A nanobody against a helical face of a DUF721 domain-containing protein

The most distinctive feature of this site is a phenylalanine that sits exposed on a helix of the target, with an arginine close by on the same helix. An aromatic ring in the open invites greasy partners, while the arginine beside it invites acids and aromatic rings. The target is a DUF721 domain-containing protein from Candidatus Cloacimonadota, and the chain used here may be only one domain of it. The binder is a nanobody of 126 residues. Structures and gains or losses in binding alike are computed predictions; none of them has been measured.

Target sequence: MTIFRYPAKPMALTQISYYGKRLALRLGGERYRGYICLYQNWKDVVGDLLAQKSYPLRFQDGILYVAVQNNSWQQELLLHKEEIIFKCVRACQQEIRDLLFYIRS

Starting nanobody: DVQLVESGGGLVQAGGSLRLSCAASGFTFSTAVMYWGRQAPGKGREWVSGITTPINRTAYASSVKGRFTISRDNAKNTLYLQMNNLKPEDTALYYCVKDTRENGVPLYSGETLDYWGQGTQVTVSS

Modelled complex:
Amino acid sequence: MTIFRYPAKPMALTQISYYGKRLALRLGGERYRGYICLYQNWKDVVGDLLAQKSYPLRFQDGILYVAVQNNSWQQELLLHKEEIIFKCVRACQQEIRDLLFYIRS
Amino acid sequence: DVQLVESGGGLVQAGGSLRLSCAASGFTFSTAVMYWGRQAPGKGREWVSGITTPINRTAYASSVKGRFTISRDNAKNTLYLQMNNLKPEDTALYYCVKDTRENGVPLYSGETLDYWGQGTQVTVSS
């Protein structure tokens, strides 16, 4: 089943959430699809550990905004910023101008 | 069978330049995401630079940005790394790597098994 799922941020009624997500994808266009792809591939991009400590918040105007648990994990992600961008473009064929990190506990 | 053969390494003094080549065969080169990795003595593998497809995005580790240039020649099935202003800390075994994805689209999320060449040694003396 090749289904794109919304981030955990949407409410957890799985079946309603699934159909709502598919409708949003059809109506939202390319910008919305870019964020969903980036969110769904985040674990592949940064690996299991960093994916437990961070997640994409939004993708707007070529900038990927990422929530990170604390300063230590932010510094780890910053050390690999260019590699993360490379892997995101590799995974989603979406040009990314920049990657910005915000602490959200 | 995927084959990746690196060449162009050698001994060079600090400040010097080298151009690495990677001859690729056994797959459709033009649709493959390719990158360079390196491993210094006693250290883990480090991603150095990559180039995606079909969007041709190049990217570089912060330690080499501005000094190294990745490029590819699809007609020759060859990946290149131009290394300028070399430093002793660039001393490493350099690997050409093929991403397991083609055309940049994964069918499933999860771990990918990349194909690594045998490497070419770069040694930078001070």

Residues are counted sequentially along each chain, not by an antibody numbering scheme. The exposed phenylalanine is the target's Phe86 and the arginine is its Arg90. Around them lie Glu82, Glu83, Ile85 and Val89 on the helix, and Gln93, Glu95 and Ile96 in the loop that follows. In the starting model, the binder's Val33 and Tyr35 (CDR1) and Trp47 (framework) cover Phe86. Thr52 (CDR2) lies over Phe86, Val89 and Arg90. Its neighbors Thr53 and Ile55 each make a backbone hydrogen bond to Gln93, Pro54 leans on Gln93, and Ile55 also covers Val89. Arg57, at the far end of CDR2, pairs with Glu95. Lys65 (framework) forms a salt bridge with Glu82, and Asp99 (CDR3) forms one with Arg90.

The first mutant is Pro54Thr + Asp99Thr. It is disfavored by the calculation, and the starting nanobody remains the working design. Pro54 is the CDR2 residue resting on the target's Gln93, and Asp99 is the CDR3 acid paired with Arg90. Neither new threonine is placed with confidence. A likely reason is charge: threonine has none, so it cannot replace the salt bridge to Arg90. The two swaps came together, though, so their shares of the loss cannot be separated.

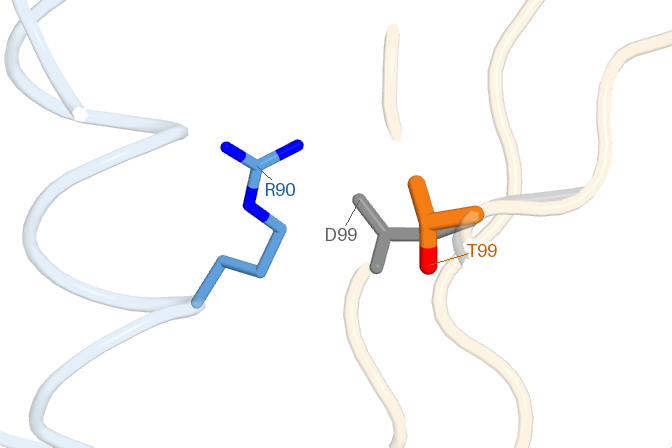
Asp99Thr in close-up, laid onto the earlier design's pose, with the old side chain gray, the new one orange and the target's Arg90 blue. Throughout, dashed lines are the polar contacts of just the one model drawn; a bond that most other predictions lack is treated as absent in the text.

The second mutant, Ile55Ala + Ala59Leu, also changes CDR2. It is predicted to destabilize the complex, so the working design stays as it was. Ile55 covers the target's Val89 and Gln93 and holds Gln93 through its backbone, while Ala59 only grazes Glu82 and Phe86. The model does not settle on a position for either new side chain. Alanine offers much less greasy surface than isoleucine, which may account for part of the loss, but the leucine at 59 could contribute as well.

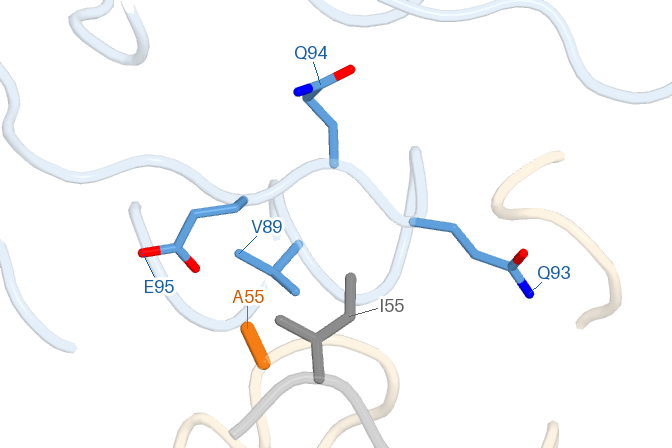
Close-up of Ile55Ala with the target's Val89, Gln93, Gln94 and Glu95.

Next comes Thr53Asn + Arg101Leu, one swap in CDR2 and one in CDR3. The calculation disfavors this pair strongly, and it is not carried forward. Thr53 gives the target's Gln93 a backbone hydrogen bond, and Arg101 lies at the edge of the interface, just reaching Arg90. Both replacements are poorly defined in the model. Asparagine is larger and more polar than threonine and may disturb the backbone contact, but nothing here tells its effect from that of the leucine.

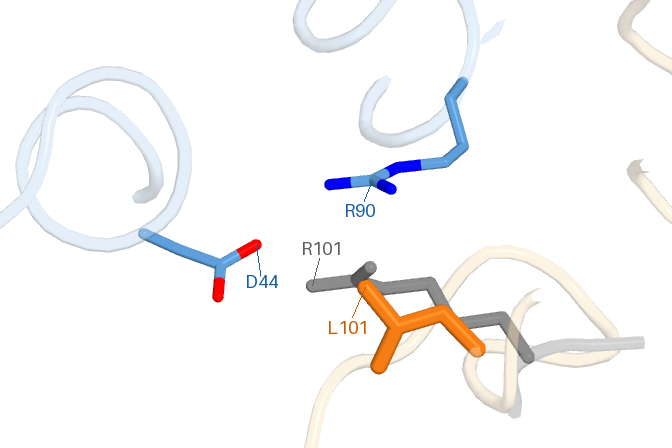
Close-up of Arg101Leu, laid onto the earlier design's pose, with the target's Asp44 and Arg90.

In Gly104Asp + Gly110Asp, two CDR3 glycines gain acidic side chains. The mutant is predicted to destabilize the complex, and the working design is kept. Neither glycine has a steady contact with the target, and neither aspartate is confidently placed. The contacts therefore do not explain the result. What is certain is only that two negative charges have been added where there were no side chains at all.

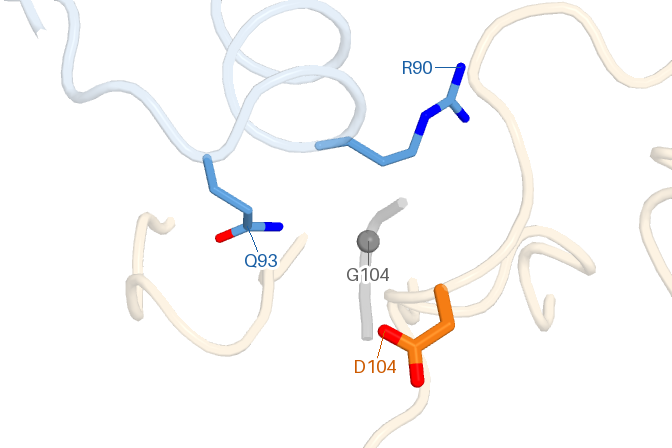
Close-up of Gly104Asp, laid onto the earlier design's pose, with the target's Arg90 and Gln93.

Arg101Gln tests the edge of CDR3 with a single swap. The calculation is indifferent to it, and the working design keeps its arginine. Arg101 does little more than brush the target's Arg90, and Gln101 does the same. Losing a positive charge near another positive charge might have been expected to help, but glutamine brings no new contact, which may be why the prediction hardly moves.

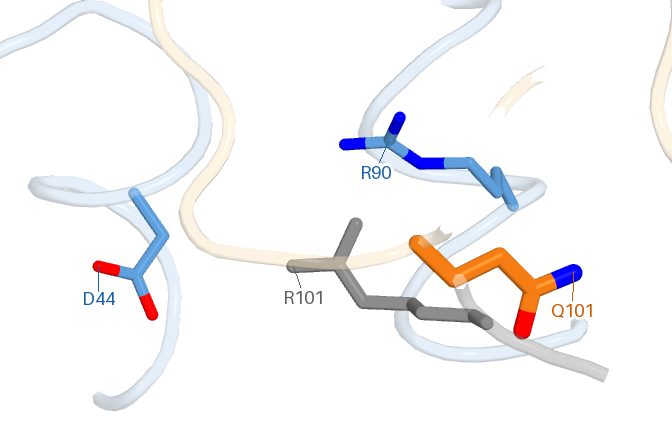
Close-up of Arg101Gln with the target's Asp44 and Arg90.

Glu111Asp shortens an acidic side chain in CDR3. It leaves the predicted binding essentially unchanged, so it is not adopted. Glu111 has no steady partner on the target; Asp111 comes into slight contact with Pro7 as the modelled pose shifts. The charge is the same and the contact is marginal, which fits a neutral outcome.

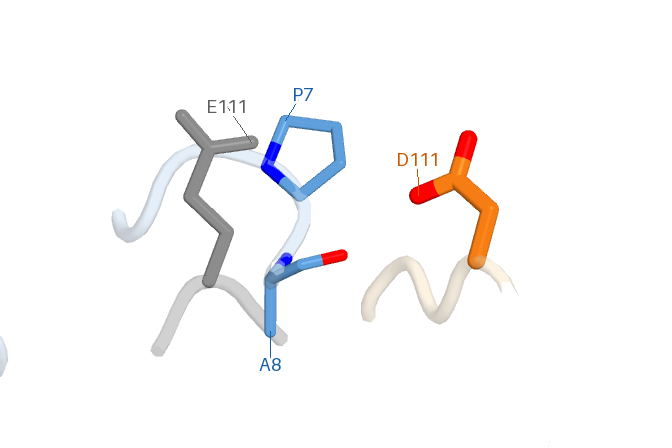
Close-up of Glu111Asp, with the old binder laid onto the new pose, and the target's Pro7 and Ala8.

Arg57Tyr + Thr112Ser joins a swap at the end of CDR2 to one in CDR3. The pair is favored by the calculation and becomes the working design. Arg57 had covered the target's Val89, formed a salt bridge with Glu95, and used its side chain to hydrogen-bond to the backbone of Ile96. Tyr57 gives up both polar links and lies instead against Ile85, Phe86 and Val89. The pose shifts, and Thr52 and Ile55 lose their contacts with Val89. The probable reason for the gain is that an aromatic ring suits this greasy patch better than a charged chain does. Residue 112 touches nothing on the target before or after, but its share in the gain has not been isolated.

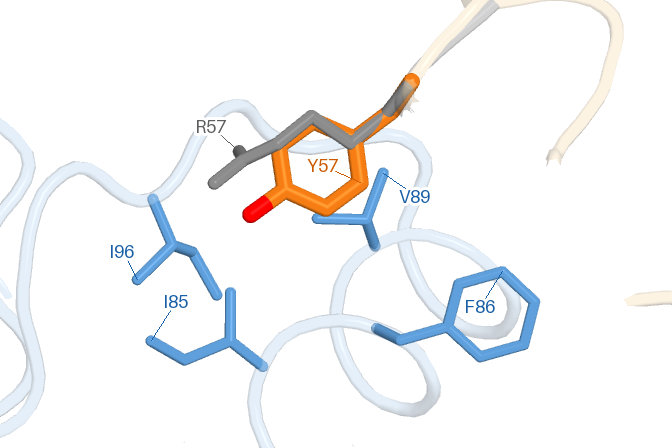
Close-up of Arg57Tyr, with the old binder laid onto the new pose, and the target's Ile85, Phe86, Val89 and Ile96.

Tyr57Phe removes a single hydroxyl from that ring. The swap is predicted to stabilize the complex further, and Phe57 enters the working design. Tyr57 lay against Ile85, Phe86 and Val89 of the target; Phe57 keeps Ile85 and Val89 and meets Glu95 in place of Phe86. The tyrosine's hydroxyl had no hydrogen-bonding partner on the target in the model, so losing it plausibly costs nothing and leaves a less polar side chain among greasy neighbors.

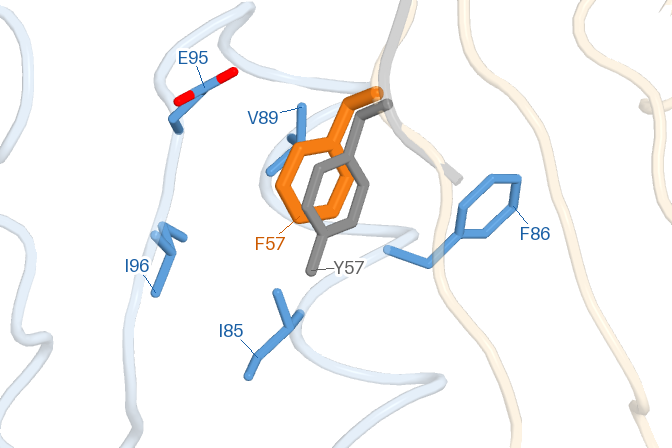
Close-up of Tyr57Phe with the target's Ile85, Phe86, Val89, Glu95 and Ile96.

Val33Glu puts an acid into CDR1. The calculation disfavors it, and Val33 stays. The valine touches both Phe86 and Arg90 on the target. The glutamate still lies against Arg90 but loses Phe86, and the neighboring Tyr35 loses its own contact with Phe86. An acid near an arginine looks attractive on charge alone. Here, it seems, that does not make up for putting a charged group where a greasy one had covered the phenylalanine.

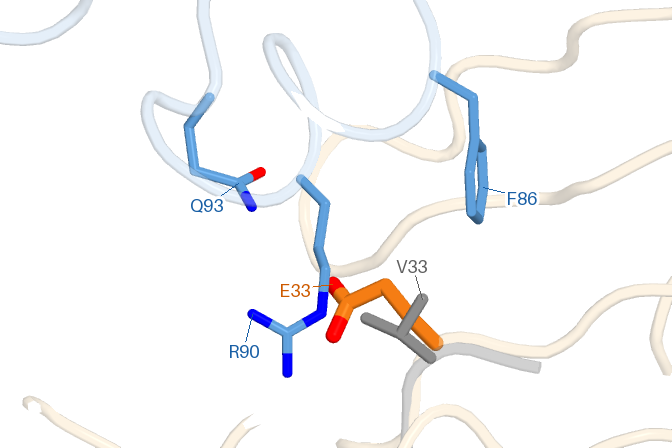
Close-up of Val33Glu with the target's Phe86, Arg90 and Gln93.

Phe57Tyr + Asn103Asp returns the hydroxyl at 57 and adds an acid in CDR3. This mutant is strongly disfavored, and the working design keeps Phe57 and Asn103. Tyr57 lies once more against the target's Ile85, Phe86 and Val89, without the contact to Glu95, and the pose shifts. Residue 103 has no steady contact in either form. The earlier single swap at 57 already showed a plain preference for phenylalanine over tyrosine, so part of this loss probably comes from there; whether the new negative charge accounts for the rest is unresolved.

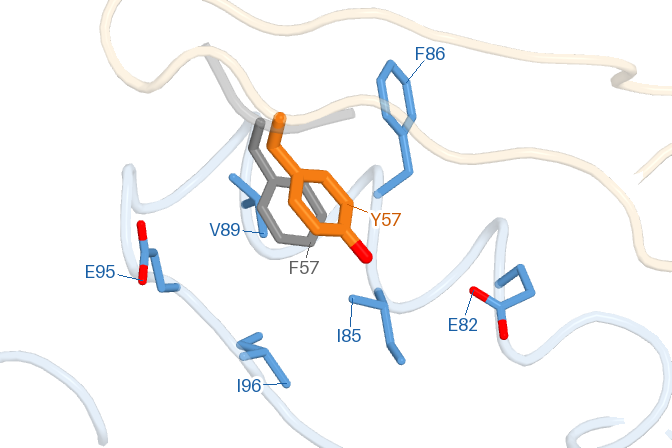
Close-up of Phe57Tyr with the target's Glu82, Ile85, Phe86, Val89, Glu95 and Ile96.

Gly50Glu replaces the smallest residue in CDR2 with a long acid. It is predicted to destabilize the complex badly, and the glycine is retained. Gly50 sits close to the target's Phe86 with only slight contact, and the model finds no reliable position for Glu50. Both size and charge probably count against the swap, since a bulky acid has to fit beside an aromatic ring where there was no side chain before.

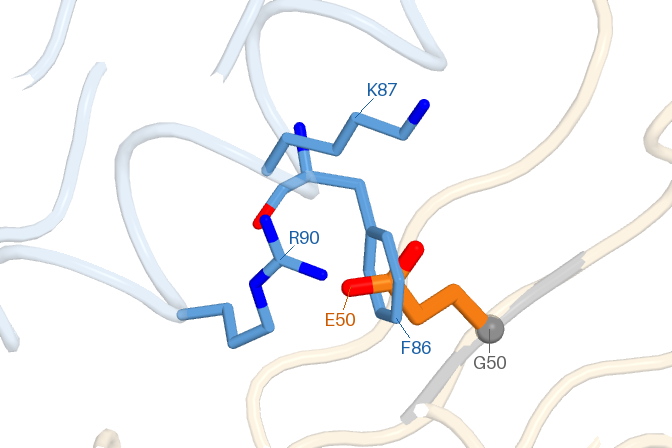
Close-up of Gly50Glu, laid onto the earlier design's pose, with the target's Phe86, Lys87 and Arg90.

Pro54Leu exchanges one greasy CDR2 residue for another. The calculation disfavors it by a wide margin, and Pro54 stays. Leu54 still rests on the target's Gln93, so the direct contact survives. The damage appears around it: the pose shifts, Thr53 loses its backbone hydrogen bond to Gln93, Tyr35 leaves Phe86 and Thr52 leaves Arg90, while Phe57 picks up Phe86. Proline is the more rigid residue, and its loss may let the loop settle differently.

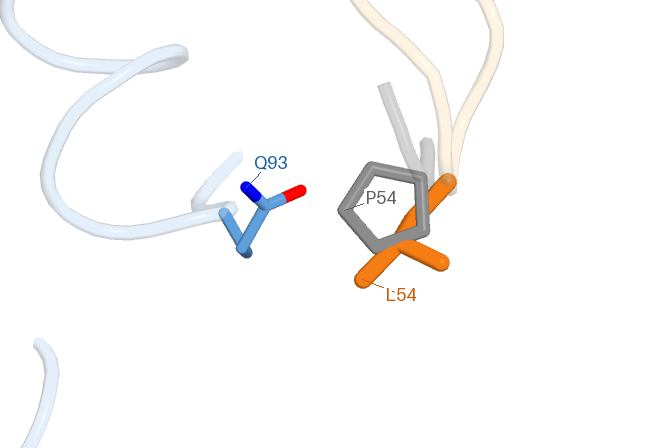
Close-up of Pro54Leu with the target's Gln93.

Thr52Lys places a long, positively charged side chain in the middle of CDR2. The mutant is heavily disfavored, and the working design does not change. Thr52 lies against the target's Phe86 and Arg90, whereas Lys52 cannot be placed with confidence. Like charges repel, so a lysine facing Arg90 is a poor match, and its length may be a further problem in a spot that holds a small residue.

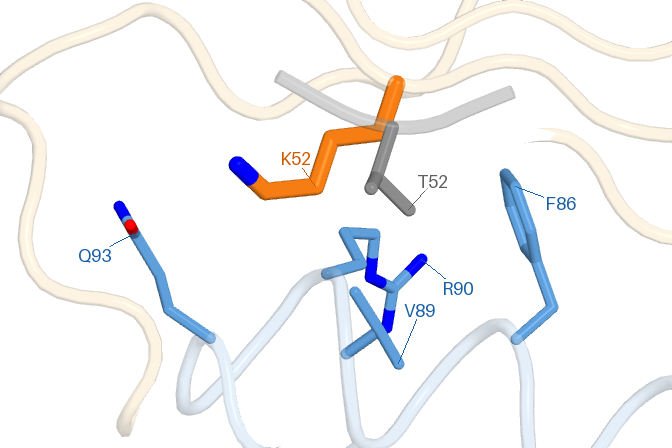
Close-up of Thr52Lys with the target's Phe86, Val89, Arg90 and Gln93.

Thr52Ile tries a greasy, uncharged side chain at the same position. It too is predicted to destabilize the complex by a large amount, and Thr52 remains. Ile52 touches Phe86 and Arg90 as the threonine did, and adds Val89. Yet the pose shifts: Thr53 loses its backbone hydrogen bond to Gln93, Pro54 loses Gln93 and Tyr35 loses Phe86, with only a new contact from Phe57 to Phe86 in return. Charge cannot be the problem this time. Isoleucine and lysine are both larger than threonine, so limited room is a reasonable inference.

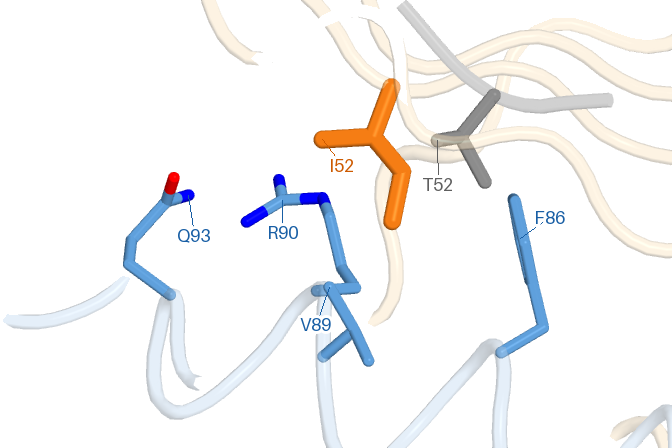
Close-up of Thr52Ile with the target's Phe86, Val89, Arg90 and Gln93.

Thr53Ser trims one methyl group in CDR2. The calculation disfavors it, and the threonine is kept. Serine makes the same backbone hydrogen bond to the target's Gln93, so the contacts do not explain the loss. The missing methyl is the only chemical difference, and how it matters is not clear from the model.

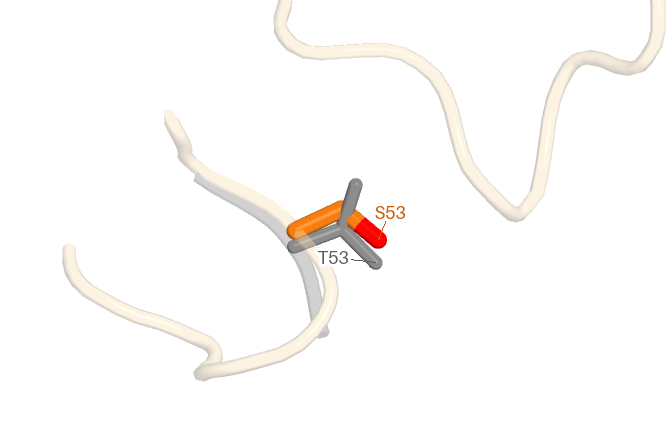
Close-up of Thr53Ser, where no target residue is close enough to be drawn.

Phe57Trp enlarges the aromatic ring at the end of CDR2. This swap is strongly disfavored, so Phe57 stays in the working design. Trp57 keeps the phenylalanine's contacts with the target's Ile85, Val89 and Glu95 and adds Ile96. On contacts alone it should do at least as well, so they do not account for the result. Tryptophan's greater bulk may fit poorly here.

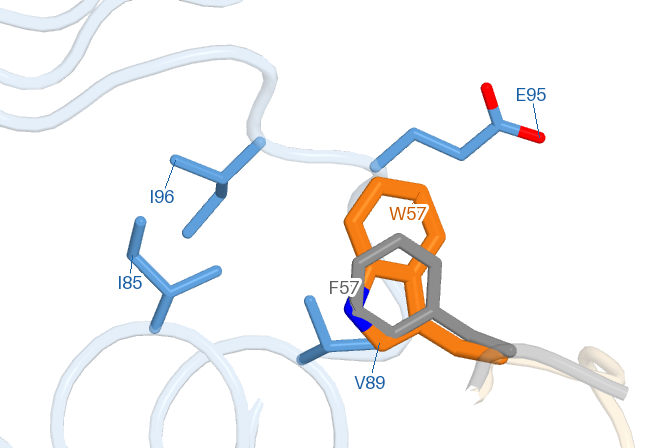
Close-up of Phe57Trp, with the old binder laid onto the new pose, and the target's Ile85, Val89, Glu95 and Ile96.

Ile55Phe offers a ring in place of a branched chain. It is predicted to weaken the complex severely, and Ile55 is retained. The isoleucine covers the target's Val89 and Gln93 and hydrogen-bonds to Gln93 through its backbone; the phenylalanine has no dependable position in the model. Both are greasy, so the larger size of the ring is the likelier cause.

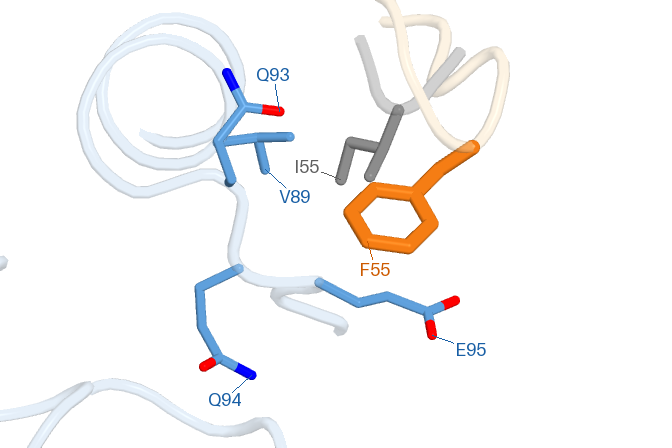
Close-up of Ile55Phe with the target's Val89, Gln93, Gln94 and Glu95.

Arg101Tyr returns to the edge of CDR3. The swap is favored by the calculation and is carried forward. In the working design Arg101 lies against the target's Arg90, an uncomfortable pairing of like charges. Tyr101 removes that clash, covers Arg90 and Ala91, and gains a hydrogen bond to Asp44, with a shift in the pose. Glutamine at this position also removed the charge but gained nothing, which suggests that the tyrosine's new contacts matter more than the loss of the arginine.

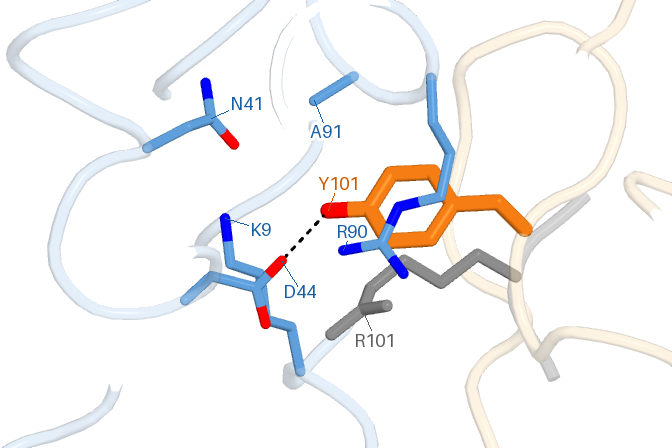
Close-up of Arg101Tyr, with the old binder laid onto the new pose, and the target's Lys9, Asn41, Asp44, Arg90 and Ala91.

The best design overall is therefore the starting nanobody with Arg57Phe + Arg101Tyr + Thr112Ser. It is predicted to bind far better than the start, and the model is confident of its interface.

Final design: DVQLVESGGGLVQAGGSLRLSCAASGFTFSTAVMYWGRQAPGKGREWVSGITTPINFTAYASSVKGRFTISRDNAKNTLYLQMNNLKPEDTALYYCVKDTYENGVPLYSGESLDYWGQGTQVTVSS

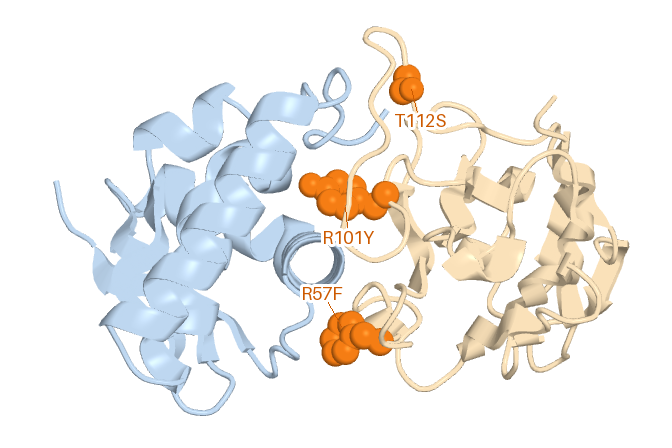
The whole final complex, with the target pale blue, the binder pale orange, and the side chains that differ from the start shown as orange spheres.

What does this target want from a binder? The predictions favor a greasy, closely fitted cover over Phe86 and Val89, with polar contacts around its rim. At position 57, a phenylalanine is preferred: tyrosine is computed to be weaker, tryptophan much weaker, and the original arginine weaker than tyrosine, though that last comparison included the swap at 112. At 33, valine suits Phe86 better than an acid does. Tyr35 and Trp47 also cover Phe86, but neither was varied.

The middle of CDR2 tolerates little. Position 50 favors glycine over glutamate, and 52 favors threonine over both lysine and isoleucine. At 53, threonine is preferred to serine for reasons the contacts do not show. Proline at 54 outperforms leucine, and isoleucine at 55 outperforms phenylalanine; the alanine tried at 55 came with a second swap, so its own effect is less certain. It is wise to protect the backbone hydrogen bonds from 53 and 55 to Gln93, although keeping them does not guarantee a good prediction.

Charge needs a partner of opposite sign. Asp99 facing Arg90 and Lys65 facing Glu82 both have one and are worth keeping, though Asp99 was tested only in a pair and Lys65 not at all. At 101, an aromatic residue that can hydrogen-bond, such as tyrosine, serves better than arginine or glutamine. The things to avoid are bulk in the tight middle of CDR2, charge over Phe86, and a positive side chain set against Arg90. Extra acids in the parts of CDR3 that do not touch the target also look unpromising, but they were tried only in combination.